Interviewer: The target is a DUF6968 domain-containing protein from Streptomyces, possibly just one domain of it: MTGGSVVDIQLGEVIAHRDVVADRKDGSSFPVAVRLWAPRRDSDPAGDWVCPCRLDGLGESRVWMIHGIDAVQALQLAFVCLKGQLAAVAEEEGLTFTWLGESGLAPGDVLG

The starting design is an 81-residue minibinder: DKLSKIFEKLRKLMKEFGVSDEIIEEVLKKFEKIVKRRKGGFDKEDFVGNFYAIFYFTVKTNGYDDIDFVKFLKSLNKLFQ

Here is the predicted structure of the unmutated complex.
Amino acid sequence: MTGGSVVDIQLGEVIAHRDVVADRKDGSSFPVAVRLWAPRRDSDPAGDWVCPCRLDGLGESRVWMIHGIDAVQALQLAFVCLKGQLAAVAEEEGLTFTWLGESGLAPGDVLG
Amino acid sequence: DKLSKIFEKLRKLMKEFGVSDEIIEEVLKKFEKIVKRRKGGFDKEDFVGNFYAIFYFTVKTNGYDDIDFVKFLKSLNKLFQ
Repeated sequence: MTGGSVVDIQLGEVIAHRDVVADRKDGSSFPVAVRLWAPRRDSDPAGDWVCPCRLDGLGESRVWMIHGIDAVQALQLAFVCLKGQLAAVAEEEGLTFTWLGESGLAPGDVLG
Repeated sequence: DKLSKIFEKLRKLMKEFGVSDEIIEEVLKKFEKIVKRRKGGFDKEDFVGNFYAIFYFTVKTNGYDDIDFVKFLKSLNKLFQ
């Protein structure tokens, strides 16, 4: 972990990170980053698993603590959340994405 | 009581998008378990993110392939503005 922000440290270990370029209709572009942390058990023994995830570059940074019954579900739901949020902003602002030199990508092409 | 009012708004929204009452109640039941375990409740972003994810997964696994999820999420976000 390179940037020792208090928020990042409290979230645990980053397990996935993807940088893409968001392309506006007017031809301008800006960076967008997606990050997920390892799912982990809530401190409450009866509690859920939690997968933190984050979306940067679309205004104020947005972080979600996504719950699931186990680590697999928490991770699955975190990807669902990230994709949905990215898709909503992309539609509202008319964005497409570029990743690894391929442009014109939809949010589903970026996050699966 | 506050949760009940929010759940009625969520129920109404899901119904507007064509989800059957049976599946609506399944979504709310799953979400309620998470909300009631969280000390201090969810902030706006966590509420929306967790609800949307549960909604999406539940309706997709129950064969709802034609829901406009982007429009749904936008409407969901507006409930908390």

How does it sit?

Designer: Every structure and binding outcome here is a computer prediction, not a measurement. Binder E45, D46 and N50, on helix 3, hydrogen-bond to the backbone of a target strand at W64, M65 and H67. Further along, Y52, A53, Y56 and F57 cover the target helix around L77 and V80. Binder helix 4 meets target G84 to E91, while helix 2 reaches H67 and D48.

Interviewer: What happens with F42→M in a binder loop and A53→E in helix 3?

Designer: Predicted binding is sharply reduced, with no reliable pose. F42 originally rests on target H67, and A53 on L77 and V80. Burying a charge against those hydrophobic residues is a plausible cause, though the edits come together.

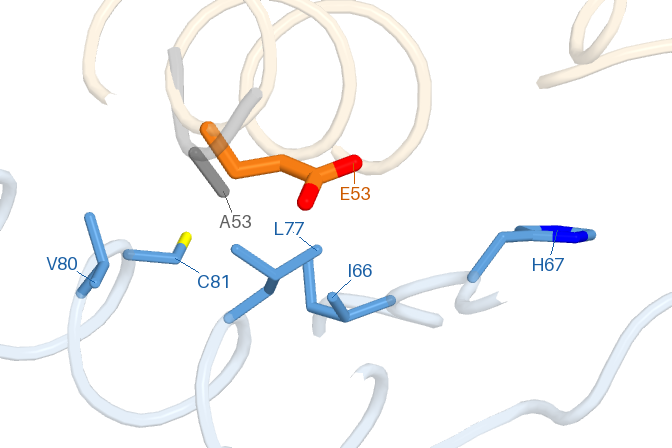
A53→E near target L77, V80 and C81, with the old side chain gray, the new one orange and target residues blue. In every panel, a dashed line is a polar contact in that particular model; only those that persist from model to model count as bonds in the text.

Interviewer: And R37→K in helix 2, with A53→G?

Designer: This candidate underperforms in silico, and its placement is uncertain. R37 both salt-bridges to target D48 and hydrogen-bonds to the A46 backbone, which lysine may struggle to do at once. Glycine removes A53's packing methyl and favors helices less. Either could matter.

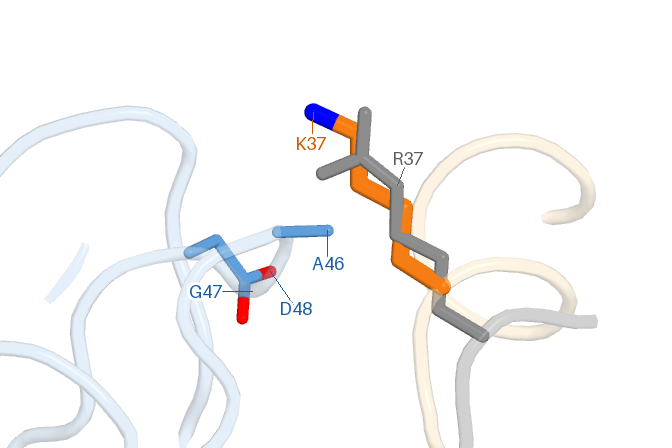
R37→K beside target A46, G47 and D48.

Interviewer: What about L73→Y in helix 4?

Designer: It is predicted to be damaging. Leucine lies against target G84, Q85 and A88. Tyrosine adds a hydrogen bond to Q85 but leaves G84, and binder D46 stops packing against target M65. Although binder R38 also gains a bond to H67, close fit seems to count for more.

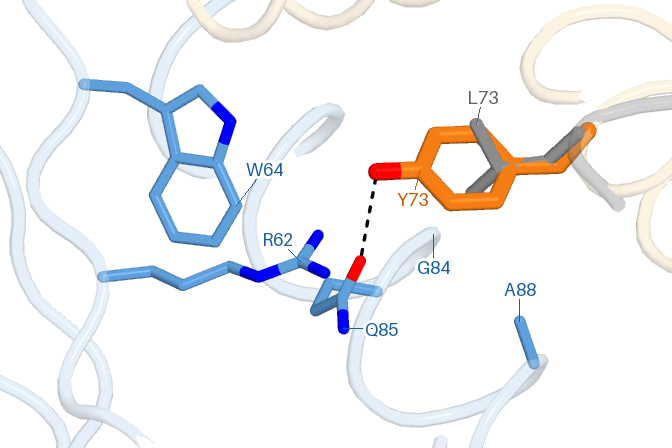
L73→Y with target G84, Q85 and A88.

Interviewer: How do the loop edit R38→G and the helix 3 edit N50→H fare?

Designer: They underperform badly in silico, leaving no dependable pose. R38 only grazes target H67, whereas N50 bonds to the M65 and H67 backbone and touches I66. A ring may not reproduce those amide bonds, but glycine could also loosen the loop.

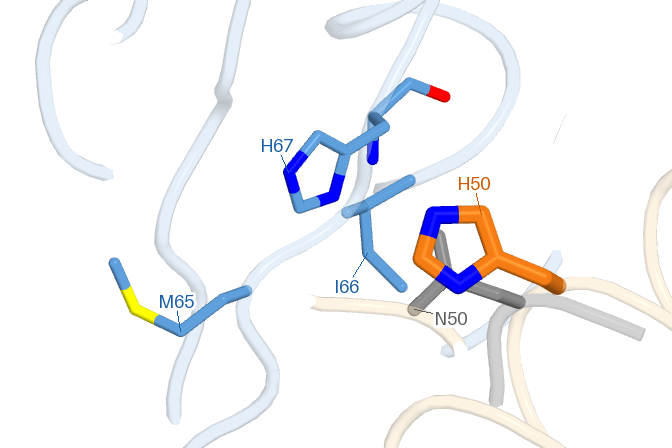
N50→H beside target M65, I66 and H67.

Interviewer: And D46→V alone, in helix 3?

Designer: Predicted binding is greatly reduced, and no convincing complex forms. D46 packs against target M65 and hydrogen-bonds to its backbone. Valine's side chain cannot accept that bond, so it probably leaves a polar group on the strand unpartnered.

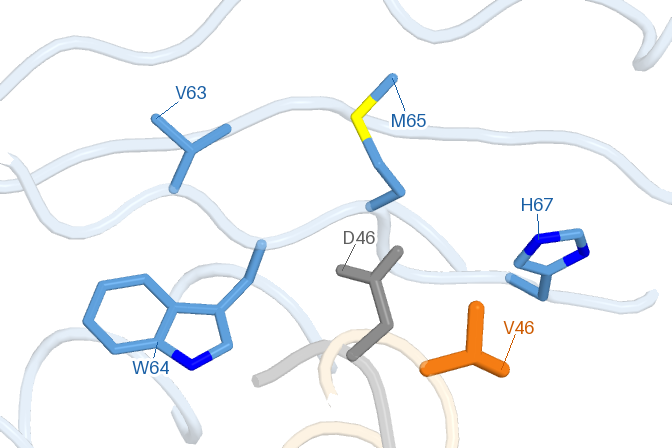
D46→V near target W64, M65 and H67.

Interviewer: What does Y52→W do in the same helix?

Designer: It is predicted to be severely damaging. Tyrosine lies on target V80 and G84, where the missing side chain lets a ring approach the helix closely. Tryptophan yields no trustworthy pose, perhaps because its double ring is too broad.

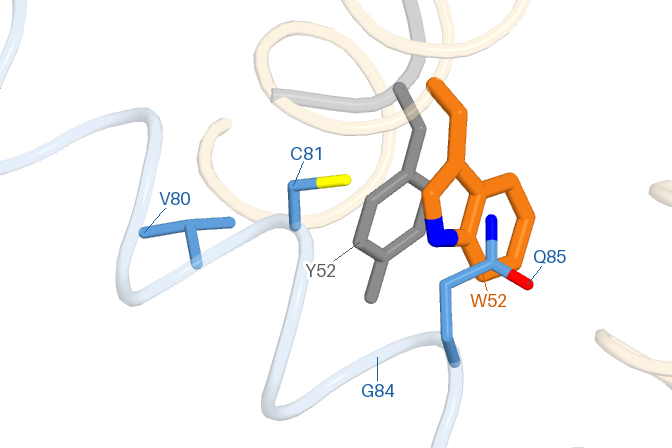
Y52→W with target V80, C81, G84 and Q85.

Interviewer: Suppose D46→E comes with V70→R in helix 4?

Designer: The pair underperforms by a wide margin in silico, without a settled pose. Glutamate keeps the charge but may overshoot the target M65 backbone. Arginine replaces a compact contact on target A87, A88 and E91 with a long, charged chain. Their effects cannot be separated.

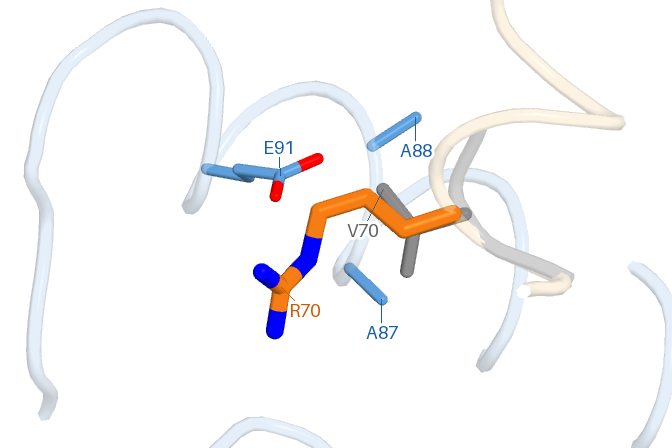
V70→R laid onto the earlier design's pose, near target A87, A88 and E91.

Interviewer: What about F42→Y with N50→W?

Designer: Predicted binding is again heavily reduced, and the docking is unreliable. Tyrosine adds a hydroxyl to the ring touching target H67. Tryptophan replaces the small amide bonded to the target strand, which looks more disruptive, though that is only an inference.

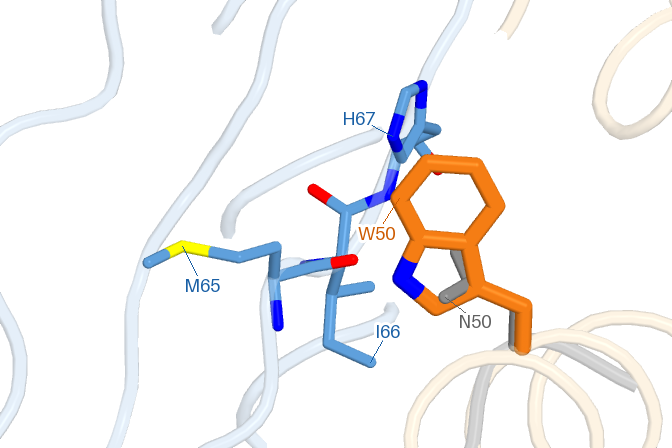
N50→W laid onto the earlier design's pose, beside target M65, I66 and H67.

Interviewer: And I34→A in helix 2?

Designer: It is predicted to be tolerated, with essentially no change. Alanine gives up isoleucine's contact with target H67, while binder E45 gains a hydrogen bond to target W64. The isoleucine contact appears dispensable. The starting design remains the reference.

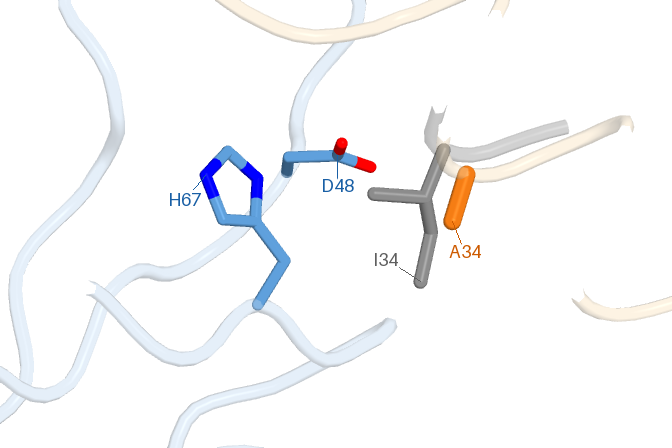
I34→A near target D48 and H67.

Interviewer: What about I34→F?

Designer: It outperforms the reference in silico and replaces it. Phenylalanine still meets target H67, and its flat ring may suit histidine better. Binder K39 gains a salt bridge to target D44 and E45 a bond to W64, while F42 loses H67 and A53 loses V80. Alanine brings that W64 bond too, so it hardly explains the gain.

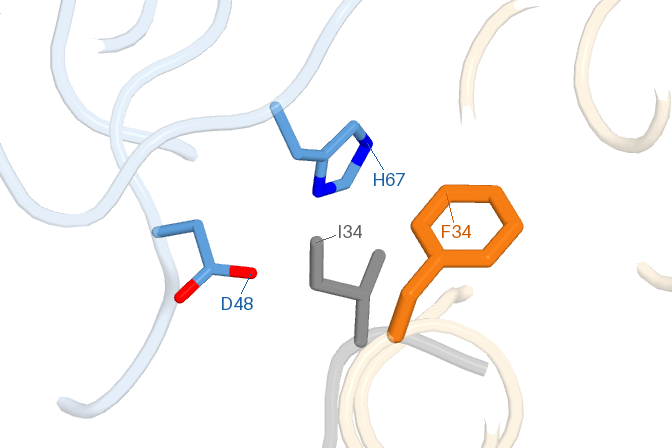
I34→F near target D48 and H67.

Interviewer: With F34 in place, what do N50→E and Y52→I do?

Designer: Together they are predicted to be very damaging, and no credible pose emerges. Unlike asparagine, glutamate cannot donate a hydrogen bond to the target strand's backbone. Isoleucine removes the flat ring over target V80 and G84. Both could contribute.

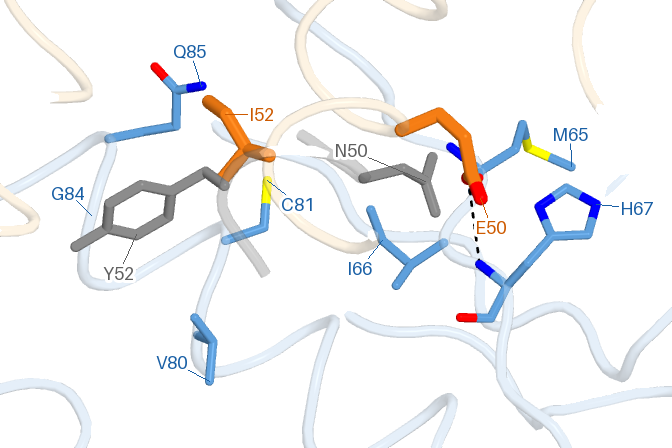
N50→E and Y52→I with target M65, I66, H67, V80 and G84.

Interviewer: And V70→Y?

Designer: Predicted binding is drastically reduced, with no well-defined complex. In the reference, valine sits against target A87 and E91. Tyrosine probably needs more room than this spot offers, which would also fit the arginine candidate.

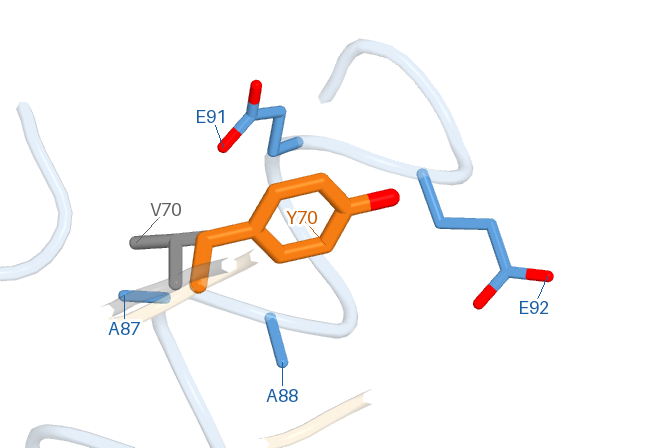
V70→Y near target A87, A88, E91 and E92.

Interviewer: How does N50→Q fare?

Designer: It underperforms in silico. The longer amide keeps the backbone bond to target H67 and packs against it, but lets go of M65 and I66. Binder F34 and R37 gain packing around target D48, yet K39 loses its packing on D44, E45 a bond to W64, and N77 its bond to Q85.

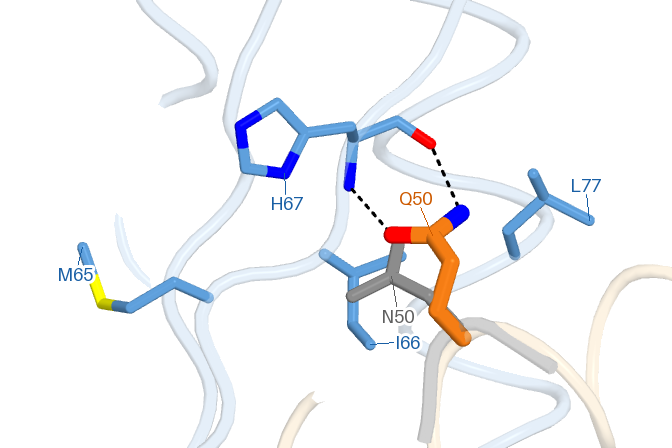
N50→Q beside target M65, I66 and H67.

Interviewer: And N50→Q together with K74→I in helix 4?

Designer: Predicted binding is improved, making this the reference. Q50 contacts target H67 as it does alone, so the difference between these two candidates belongs to I74. It trades lysine's salt bridge with target E91 for packing on E91, while still covering A88 and E92. Hydrophobic contact with the glutamates' carbon stems may be worth more than an exposed charge pair.

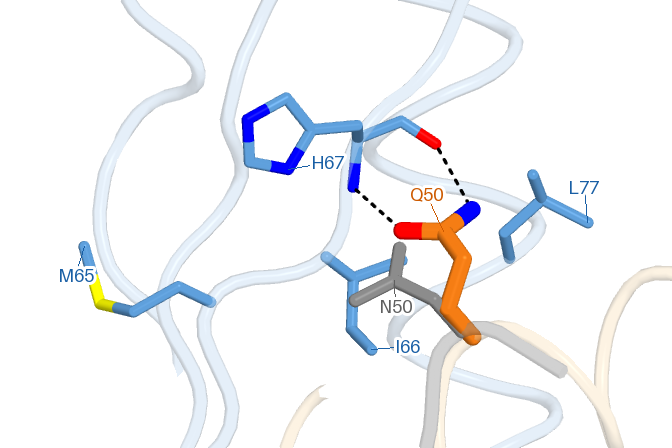
N50→Q with target M65, I66, H67 and L77.

Interviewer: What about G49→T in helix 3, with I74→K?

Designer: The combination underperforms severely in silico and has no reliable pose. Lysine undoes the isoleucine packing on target A88, E91 and E92, but the earlier candidate with Q50 and K74 still docks. That points to threonine, which probably crowds the spot where G49 lies just beside target W64, I66 and C81.

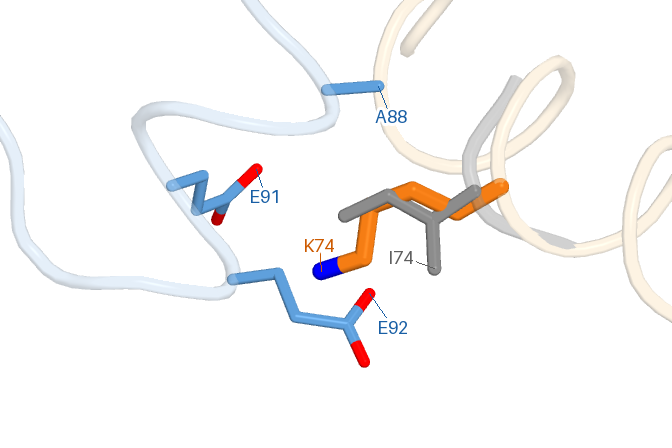
I74→K near target A88, E91 and E92.

Interviewer: And E45→Q with F57→V, both in helix 3?

Designer: The pair is predicted to be advantageous and becomes the reference. Position 45 gives up a salt bridge to target R62 and one bond to W64, but keeps its backbone bond to W64. Glutamine packs on both residues and bonds to the V63 backbone, perhaps helped by an amide's ability to donate. V57, like F57 by now, only skims target Q76 and L77, and also brushes V80. Neither edit can claim the gain alone.

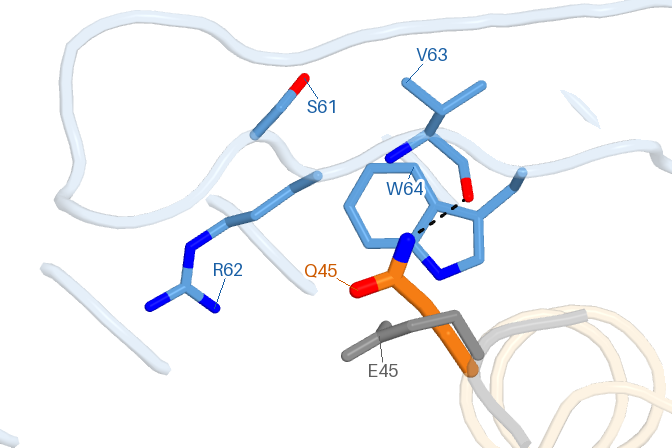
E45→Q with target R62, V63 and W64.

Interviewer: What does I74→F do?

Designer: Predicted binding is reduced. Phenylalanine keeps target A88 and E92 but loses E91, and binder N77 loses its hydrogen bond to target Q85. A compact, branched side chain seems to fit better than a ring.

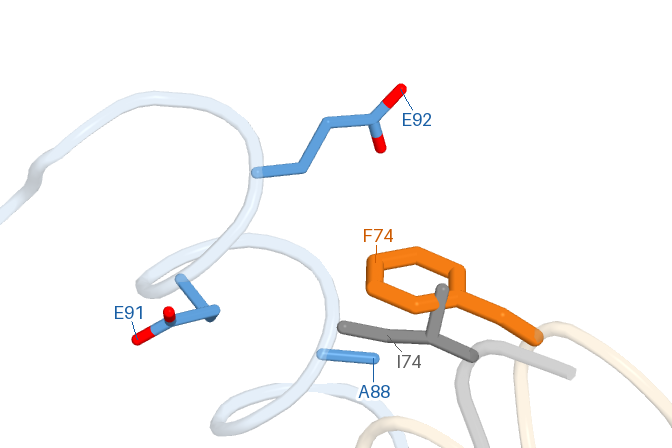
I74→F near target A88, E91 and E92.

Interviewer: And K39→P in the loop after helix 2?

Designer: Predicted binding is unchanged, so the reference stays. Lysine now only brushes target D44, and proline makes no lasting contact, while binder F42 regains target H67. There appears to be little to lose here.

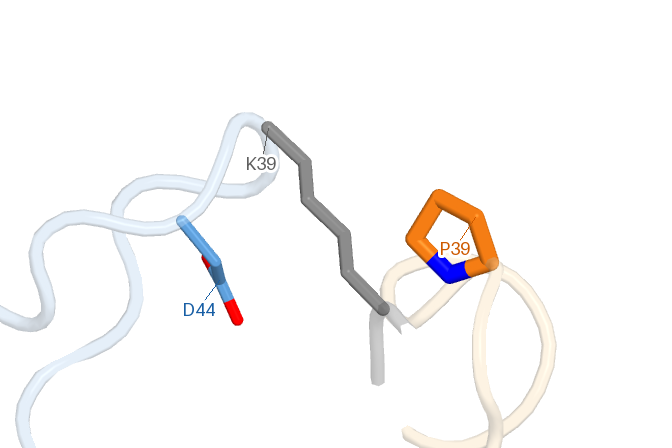
K39→P near target D44.

Interviewer: What about F42→M with F55→L in helix 3?

Designer: They are predicted to be tolerated, with no real change, and are not kept. Neither position holds a persistent target contact before or after, though binder V57 now packs on target L77. This supports suspecting A53→E in the earlier pairing with F42→M, although the background differs.

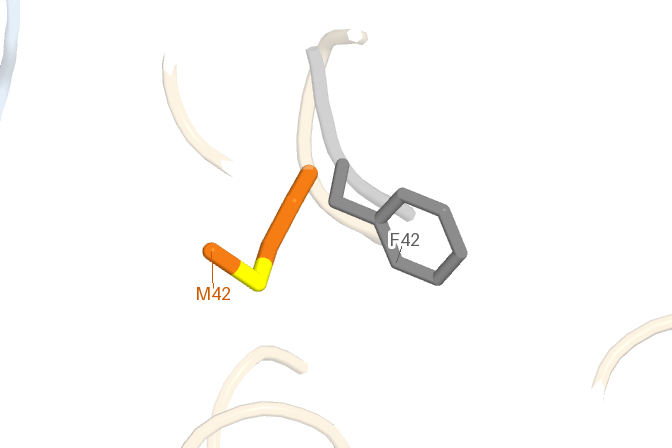
F42→M, with no target residue close enough to be drawn.

Interviewer: Which design comes out best overall?

Designer: The one carrying I34→F, E45→Q, N50→Q, F57→V and K74→I. It far outperforms the start in silico, with a confidently predicted interface.

Its sequence is: DKLSKIFEKLRKLMKEFGVSDEIIEEVLKKFEKFVKRRKGGFDKQDFVGQFYAIFYVTVKTNGYDDIDFVKFLISLNKLFQ

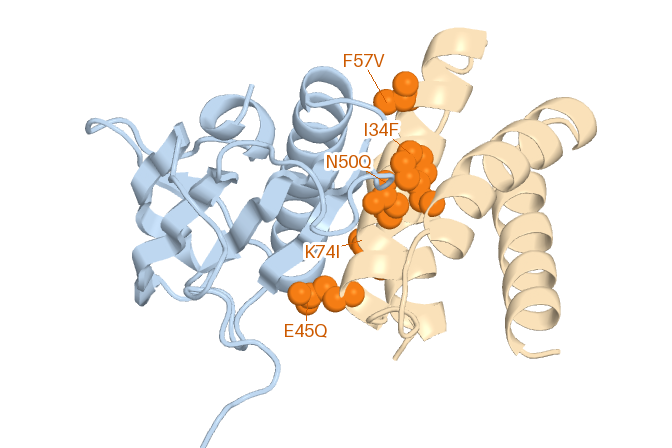
The whole final complex, target pale blue and binder pale orange, with side chains that differ from the start as orange spheres.

Interviewer: So what does this target want from a binder?

Designer: The predictions favor polar groups that reach the target strand's backbone from V63 to H67: binder Q45, D46 and an amide at 50, where glutamine comes out ahead only alongside I74. Nearby, they favor F34 against target H67 and G68, and retain R37 for target D48.

Along the target helix, they favor closely fitted packing: binder Y52, A53 and Y56 around target V80, then the aliphatic V70, L73 and I74 across G84 to E92, with N77 bonding to Q85. Binder positions 39, 42 and 55 look more forgiving.

They argue against valine at binder 46, larger rings at 52, and aromatics at 70, 73 or 74, and probably against enlarging G49, putting a charge at 53 or replacing the amide at 50. Extra bulk or an extra polar contact does not by itself improve predicted binding when the close fit suffers.